The target is the UPF0342 protein BT9727_0768 from Bacillus thuringiensis subsp. konkukian.

Target sequence: MTKNIHDVAYELQKAIAENDDFKTLKESYAAVQADAASKNLFDEFRTMQLSLQQKMMQGQEITEEDNQQAQEVVVRIQQDAKITKLMETEQRLNVVIGDVNKIIMKPLEELYSAQQQA

Starting minibinder: NHLSKKEIKRAYKKELRPLLKYLKEIYKQYPGGKAGKFLKIMIKKAEKALKEDVSNQELNKVVNVAKIQSAFDRETAVIDRLANQ

A model of the two together, with the target as the first chain:
Amino acid sequence: MTKNIHDVAYELQKAIAENDDFKTLKESYAAVQADAASKNLFDEFRTMQLSLQQKMMQGQEITEEDNQQAQEVVVRIQQDAKITKLMETEQRLNVVIGDVNKIIMKPLEELYSAQQQA
Amino acid sequence: NHLSKKEIKRAYKKELRPLLKYLKEIYKQYPGGKAGKFLKIMIKKAEKALKEDVSNQELNKVVNVAKIQSAFDRETAVIDRLANQ
Repeated sequence: MTKNIHDVAYELQKAIAENDDFKTLKESYAAVQADAASKNLFDEFRTMQLSLQQKMMQGQEITEEDNQQAQEVVVRIQQDAKITKLMETEQRLNVVIGDVNKIIMKPLEELYSAQQQA
Repeated sequence: NHLSKKEIKRAYKKELRPLLKYLKEIYKQYPGGKAGKFLKIMIKKAEKALKEDVSNQELNKVVNVAKIQSAFDRETAVIDRLANQ
């Protein structure tokens, strides 16, 4: 029986959706959004990261004020149980997705590597 | 409680190395777009800070920005996929 590549891809999609870390991610995200203190801290973190990203992409220096704010936000995030659970779950899921991506891309990577050596 | 400049520099570099490793892993996964361009900039700055004799103040800045980016990339990679349907 010949398997269709898209049918196999949909089977993988279902496995990801049923993954325990994916389920925990959805729950953890909802928990952060439901708690005003955690949500506000999470929003502050996102706003600050985007500001720092923009400054660095534009070649601007990170000021000591920026640095103090970054250090303070990191400490507060590390003390927030809902946010740390979300981040730990995301990290585990990223490993899973990264491993899957490596498997999927392996044939193409091997083809291009052989061509560059030739 | 009194650490030399050299001991402080070693402590910052000890923190920075695992952060750099993680940022490189995310970059391999998402090398394109604005996110990939920014990760490349962060990786270069962190590599420079590890190789060159930069001030402890500058090294601390690189460490803190890397901490924010590392936490942000973990969270944003998944949430952006969920939020940008």

All structures and binding effects here come from computation rather than experiment.

What do F38S and D73S do to the starting binder?

Prediction: The variant is far less likely to bind, by the model, so the start remains the incumbent, the best design so far. In the binder's second helix, F38 rests against target Q53, M56 and M57, while D73 only grazes target E90. The variant cannot be placed reliably on the target, so its contacts cannot show which serine is responsible.

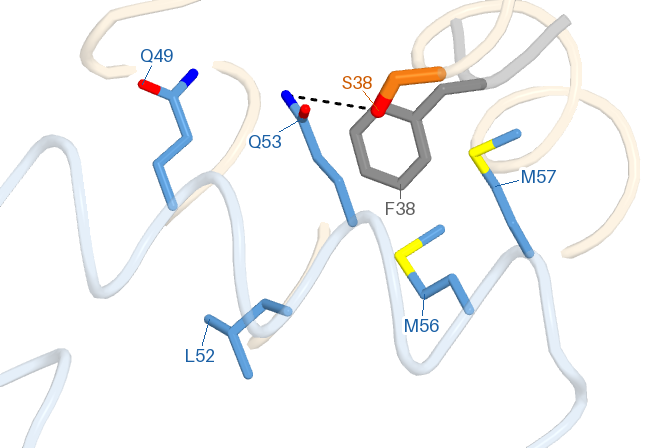
F38S near target Q53, M56 and M57, with the old side chain gray, the new one orange and target residues blue. Only one of the repeated predictions is pictured each time, with dashes for its possible hydrogen bonds; the text goes by what most predictions agree on, which may be fewer bonds.

How does the binder fare with M42Q and N64S?

Prediction: The pair is predicted to impair binding severely and is dropped. Binder M42 lies against target M56, and N64, in the third helix, hydrogen-bonds to target N67 and touches Q71. A more polar residue at 42 or a shorter one at 64 could weaken those contacts, but no dependable structure emerges to check this.

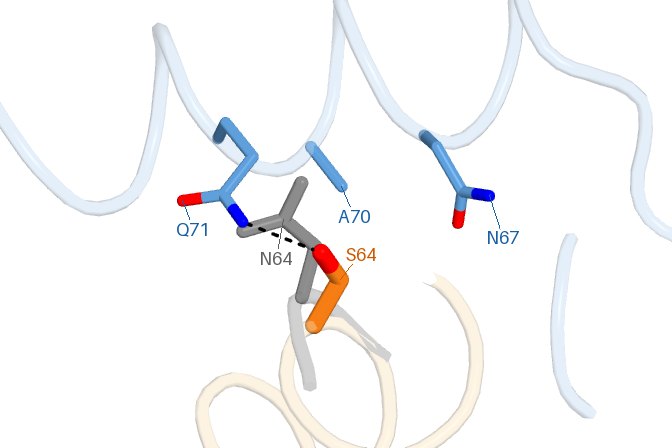
N64S beside target N67, A70 and Q71.

What about M42L with D73P?

Prediction: Far superior by the score, this variant becomes the incumbent. Leucine only brushes target M56, and proline, like the aspartate before it, hardly reaches target E90. Nearby, binder R74 gains contacts with target E90 and I97, and binder E75 hydrogen-bonds to target Y29. Proline may steady the start of the fourth helix or relieve repulsion from E90, though neither edit is tested alone.

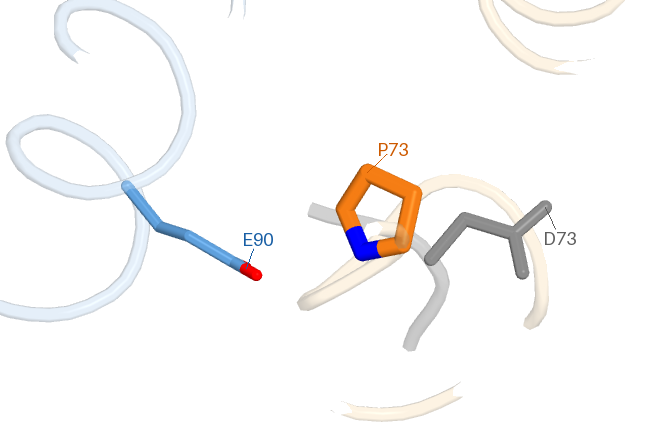
D73P next to target E90.

What happens when F38S is paired with T76M?

Prediction: Binding is predicted to improve slightly, and both edits are kept. Binder S38 still meets target Q53 and M57 but gives up M56, which binder I41 now touches. Where T76 skimmed the surface, methionine lies along target R46, Q49 and L50. Its longer nonpolar chain may offset the loss of the ring, which this background can evidently spare.

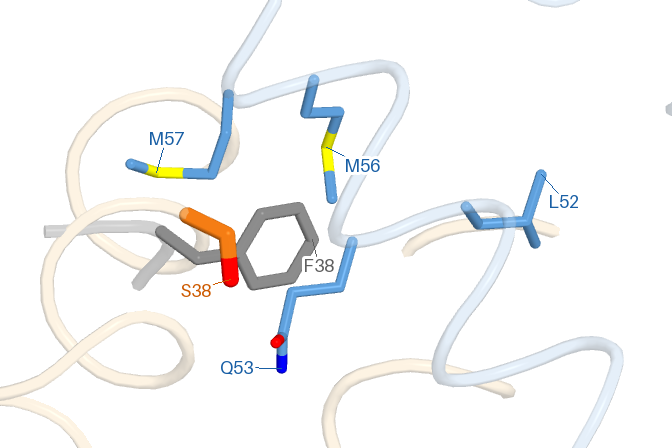
F38S with target L52, Q53, M56 and M57.

How do K34E and N64I compare with the incumbent?

Prediction: The variant is inferior by the score and is set aside. Binder K34 leans on target Q53, whereas glutamate makes only glancing contact. Isoleucine at 64 sits against target N67, A70 and Q71 but cannot form asparagine's hydrogen bonds to N67 and Q71. Either edit could carry the cost.

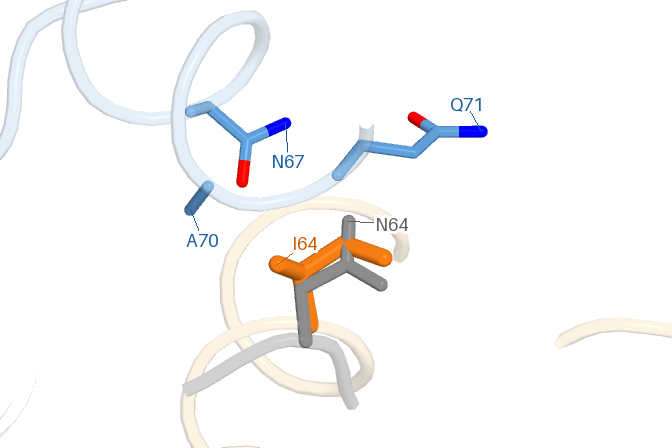
N64I among target N67, A70 and Q71.

What follows from N60Y and K61L?

Prediction: They make the design less likely to bind, by the model, and neither is kept. Both new side chains still touch the target, but two hydrogen bonds disappear: binder N60 to target N67, and binder K61 to the backbone of target I62. Nonpolar contact seems a poor substitute beside this target loop.

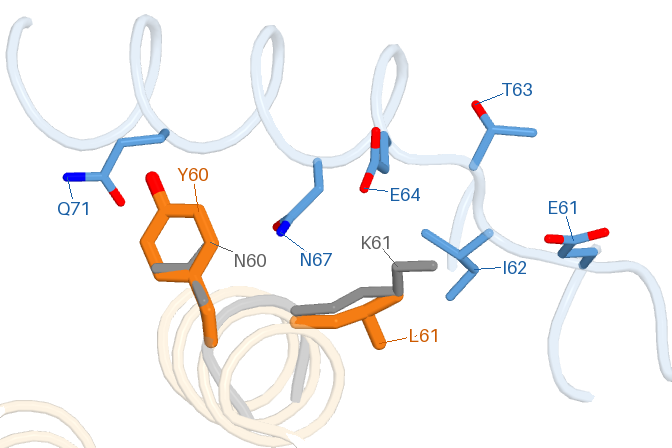
K61L and N60Y near target I62, E64 and N67.

Where do K61N and E75T leave the design?

Prediction: These edits are predicted to impair binding, so the incumbent stays. Binder N61 hydrogen-bonds to target N67 instead of the I62 backbone. Threonine at 75 bonds to target E90 but loses glutamate's salt bridge to target R46 and hydrogen bond to Y29. Both replacements are shorter and uncharged, which probably puts the old partners out of reach.

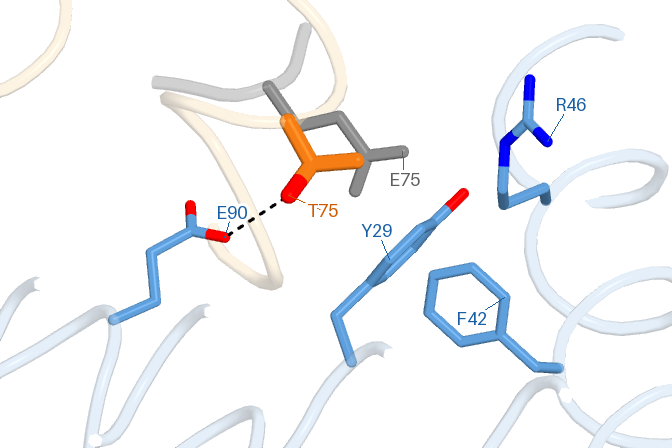
E75T with target Y29, F42, R46 and E90.

What is the effect of Y22R and M76F?

Prediction: The variant is about level by the score and is not adopted. Binder position 22, in the first helix, scarcely reaches target Q91 with either residue. Phenylalanine at 76 covers target R46, Q49 and L50 just as methionine does, suggesting that either large nonpolar side chain suits this patch.

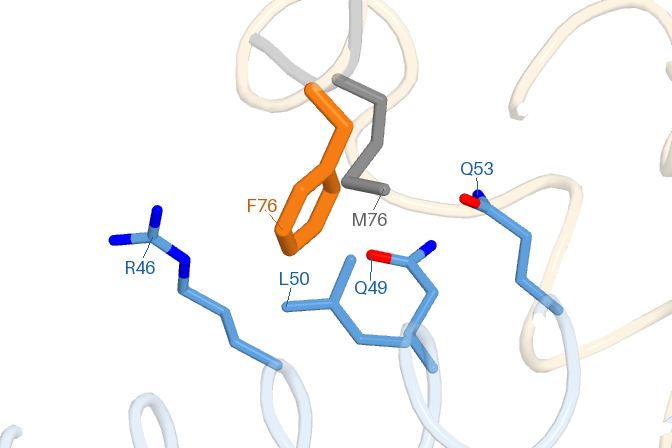
M76F beside target R46, Q49, L50 and Q53.

And A35S together with F72R?

Prediction: Binding is about as likely as before, by the model, and the incumbent holds. Binder position 35 stays at the fringe of target Q53. The binder's loop residue F72 nestles among target F42, F45, L86, M87 and E90. Arginine loses F45 and L86 but adds a salt bridge to E90 and a hydrogen bond to target Y29, apparently an even trade.

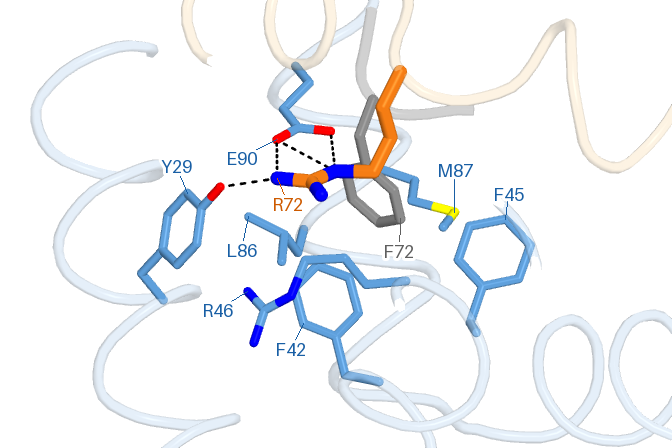
F72R among target Y29, F42, F45, L86, M87 and E90.

How does a variant with K34L and N64W rank?

Prediction: It roughly ties by the score, so neither edit carries forward. Leucine at 34 spreads across target Q53, Q54 and M57. Tryptophan at 64 gives up asparagine's hydrogen bonds and lies on target Q71 and V74. The broader nonpolar contact may repay the lost bonds.

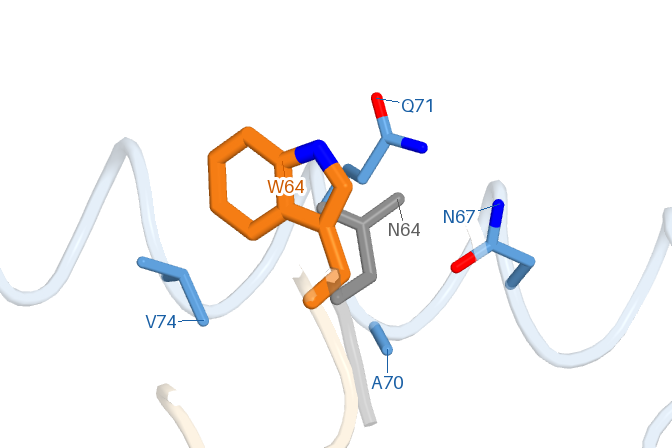
N64W near target N67, A70, Q71 and V74.

What comes of N60Q and Q69F?

Prediction: The pair is predicted to impair binding slightly and is left behind. Binder Q60 hydrogen-bonds to target Q71 as well as N67. Phenylalanine at 69 meets target L52, Q53 and M56 but forfeits a hydrogen bond to the backbone of Q49. Binder S38 and I41 also lose touch with target M57, so the ring may be nudging the second helix.

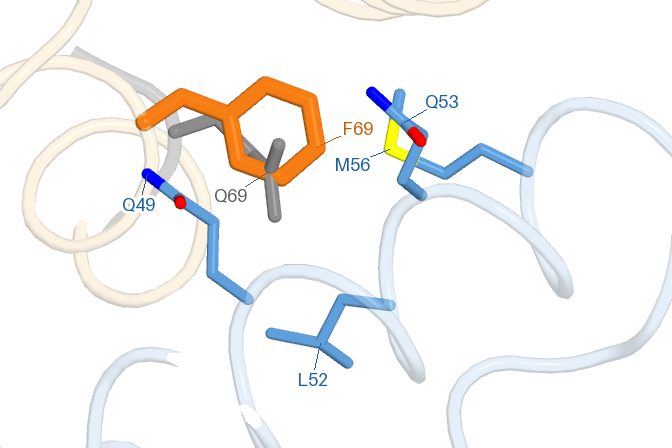
Q69F with target Q49, L52, Q53 and M56.

What if N64I comes with E75Y?

Prediction: By the model, this variant is less likely to bind, and the incumbent stands. Isoleucine again removes the hydrogen bonds to target N67 and Q71. Tyrosine at 75 lies against target Y29, F42 and R46 and hydrogen-bonds to R46, but a neutral ring cannot replace the salt bridge. The two effects cannot be separated here.

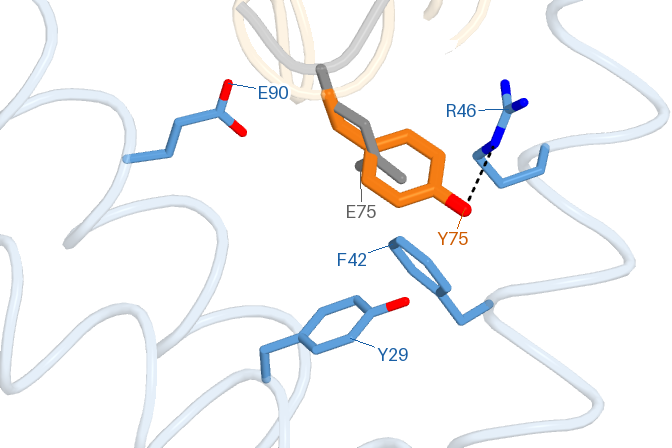
E75Y beside target Y29, F42, R46 and E90.

How does the design respond to R74L and I79M?

Prediction: Binding is predicted to improve greatly, and the variant takes over as incumbent. Binder R74 hydrogen-bonds to target N94 and touches I97; leucine instead settles against target E90, L93 and N94, keeping its backbone bond to E90. Binder Q29 and Y30 now hydrogen-bond to N94. At 79, isoleucine touches target R46, while methionine finds no lasting partner. The contacts point toward leucine suiting this stretch of target helix, but no variant isolates it.

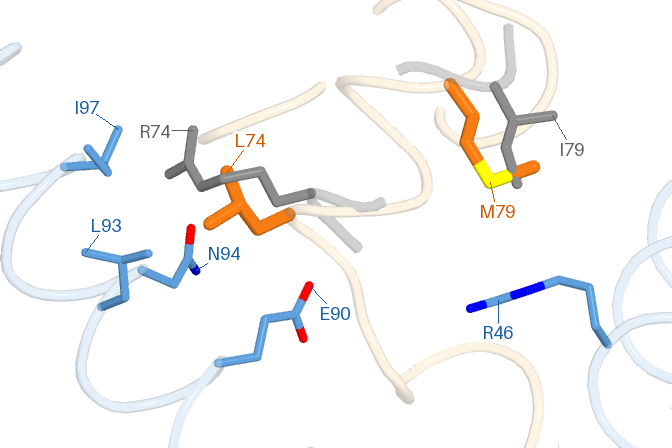
R74L and I79M with target R46, E90, L93, N94 and I97.

What do S38A and E75P bring?

Prediction: The result is inferior by the score and is discarded. Alanine at 38 touches target Q53 as serine does. Proline at 75 rests on target R46 and E90 but loses the salt bridge to R46 and the hydrogen bonds to Y29 and E90, making it the likelier cause.

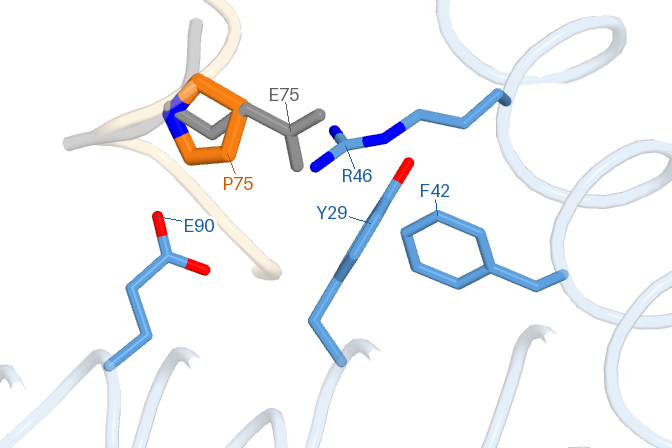
E75P near target Y29, F42, R46 and E90.

How do A35T and N64Y fare?

Prediction: Predicted binding is essentially unchanged, and the incumbent remains. Binder position 35 still only grazes target Q53. Tyrosine at 64, like tryptophan, exchanges the hydrogen bonds to target N67 and Q71 for contact with Q71 and V74. Reaching V74 may be what separates these rings from isoleucine.

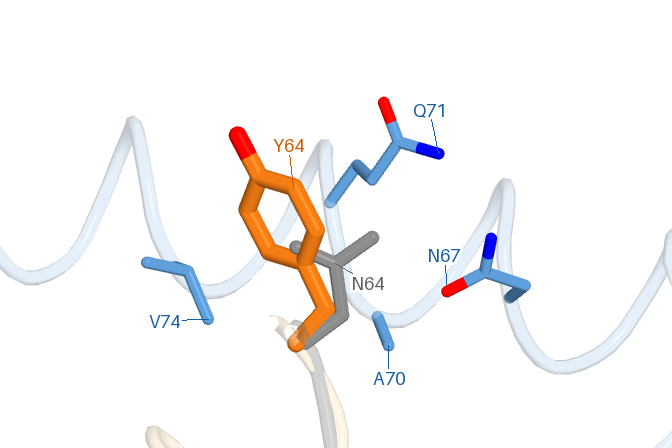
N64Y among target N67, A70, Q71 and V74.

Which design is best overall?

The variant carrying F38S, M42L, D73P, R74L, T76M and I79M is far superior to the start by the score, and its interface is modelled with confidence.

Final sequence: NHLSKKEIKRAYKKELRPLLKYLKEIYKQYPGGKAGKSLKILIKKAEKALKEDVSNQELNKVVNVAKIQSAFPLEMAVMDRLANQ

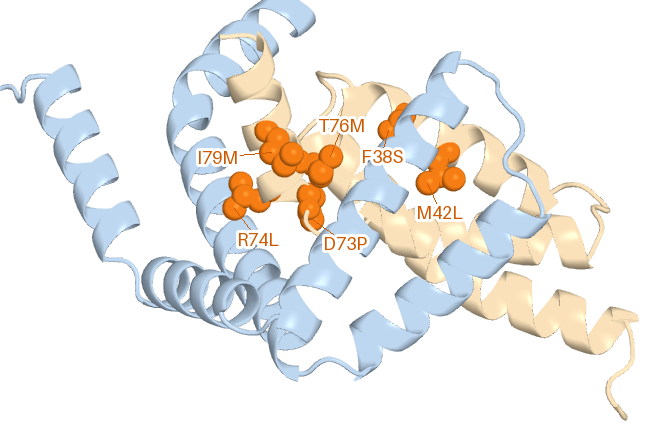
The whole final complex, with the target pale blue, the binder pale orange and side chains that differ from the start as orange spheres.

What does this target want from a binder?

The predictions favor a nonpolar center: binder I68, A71 and F72 around target F45, and binder I41, L42 and V65 on target M56. In the fourth helix they favor proline at 73, leucine at 74 and a large nonpolar residue at 76, though each arrived with a partner edit. Polar contacts flank the center, with binder E75 pairing with target R46 and Y29, binder N60 and K61 bonding to target N67 and the I62 backbone, and binder Q29 and Y30 meeting target N94.

In the pairings tried, the binder accepts arginine at 72 and an aromatic ring in place of N64, while serine at 38 depends on its context. The predictions argue against uncharged replacements for E75 or K61, against isoleucine at 64, and most strongly against the pairs M42Q with N64S and F38S with D73S.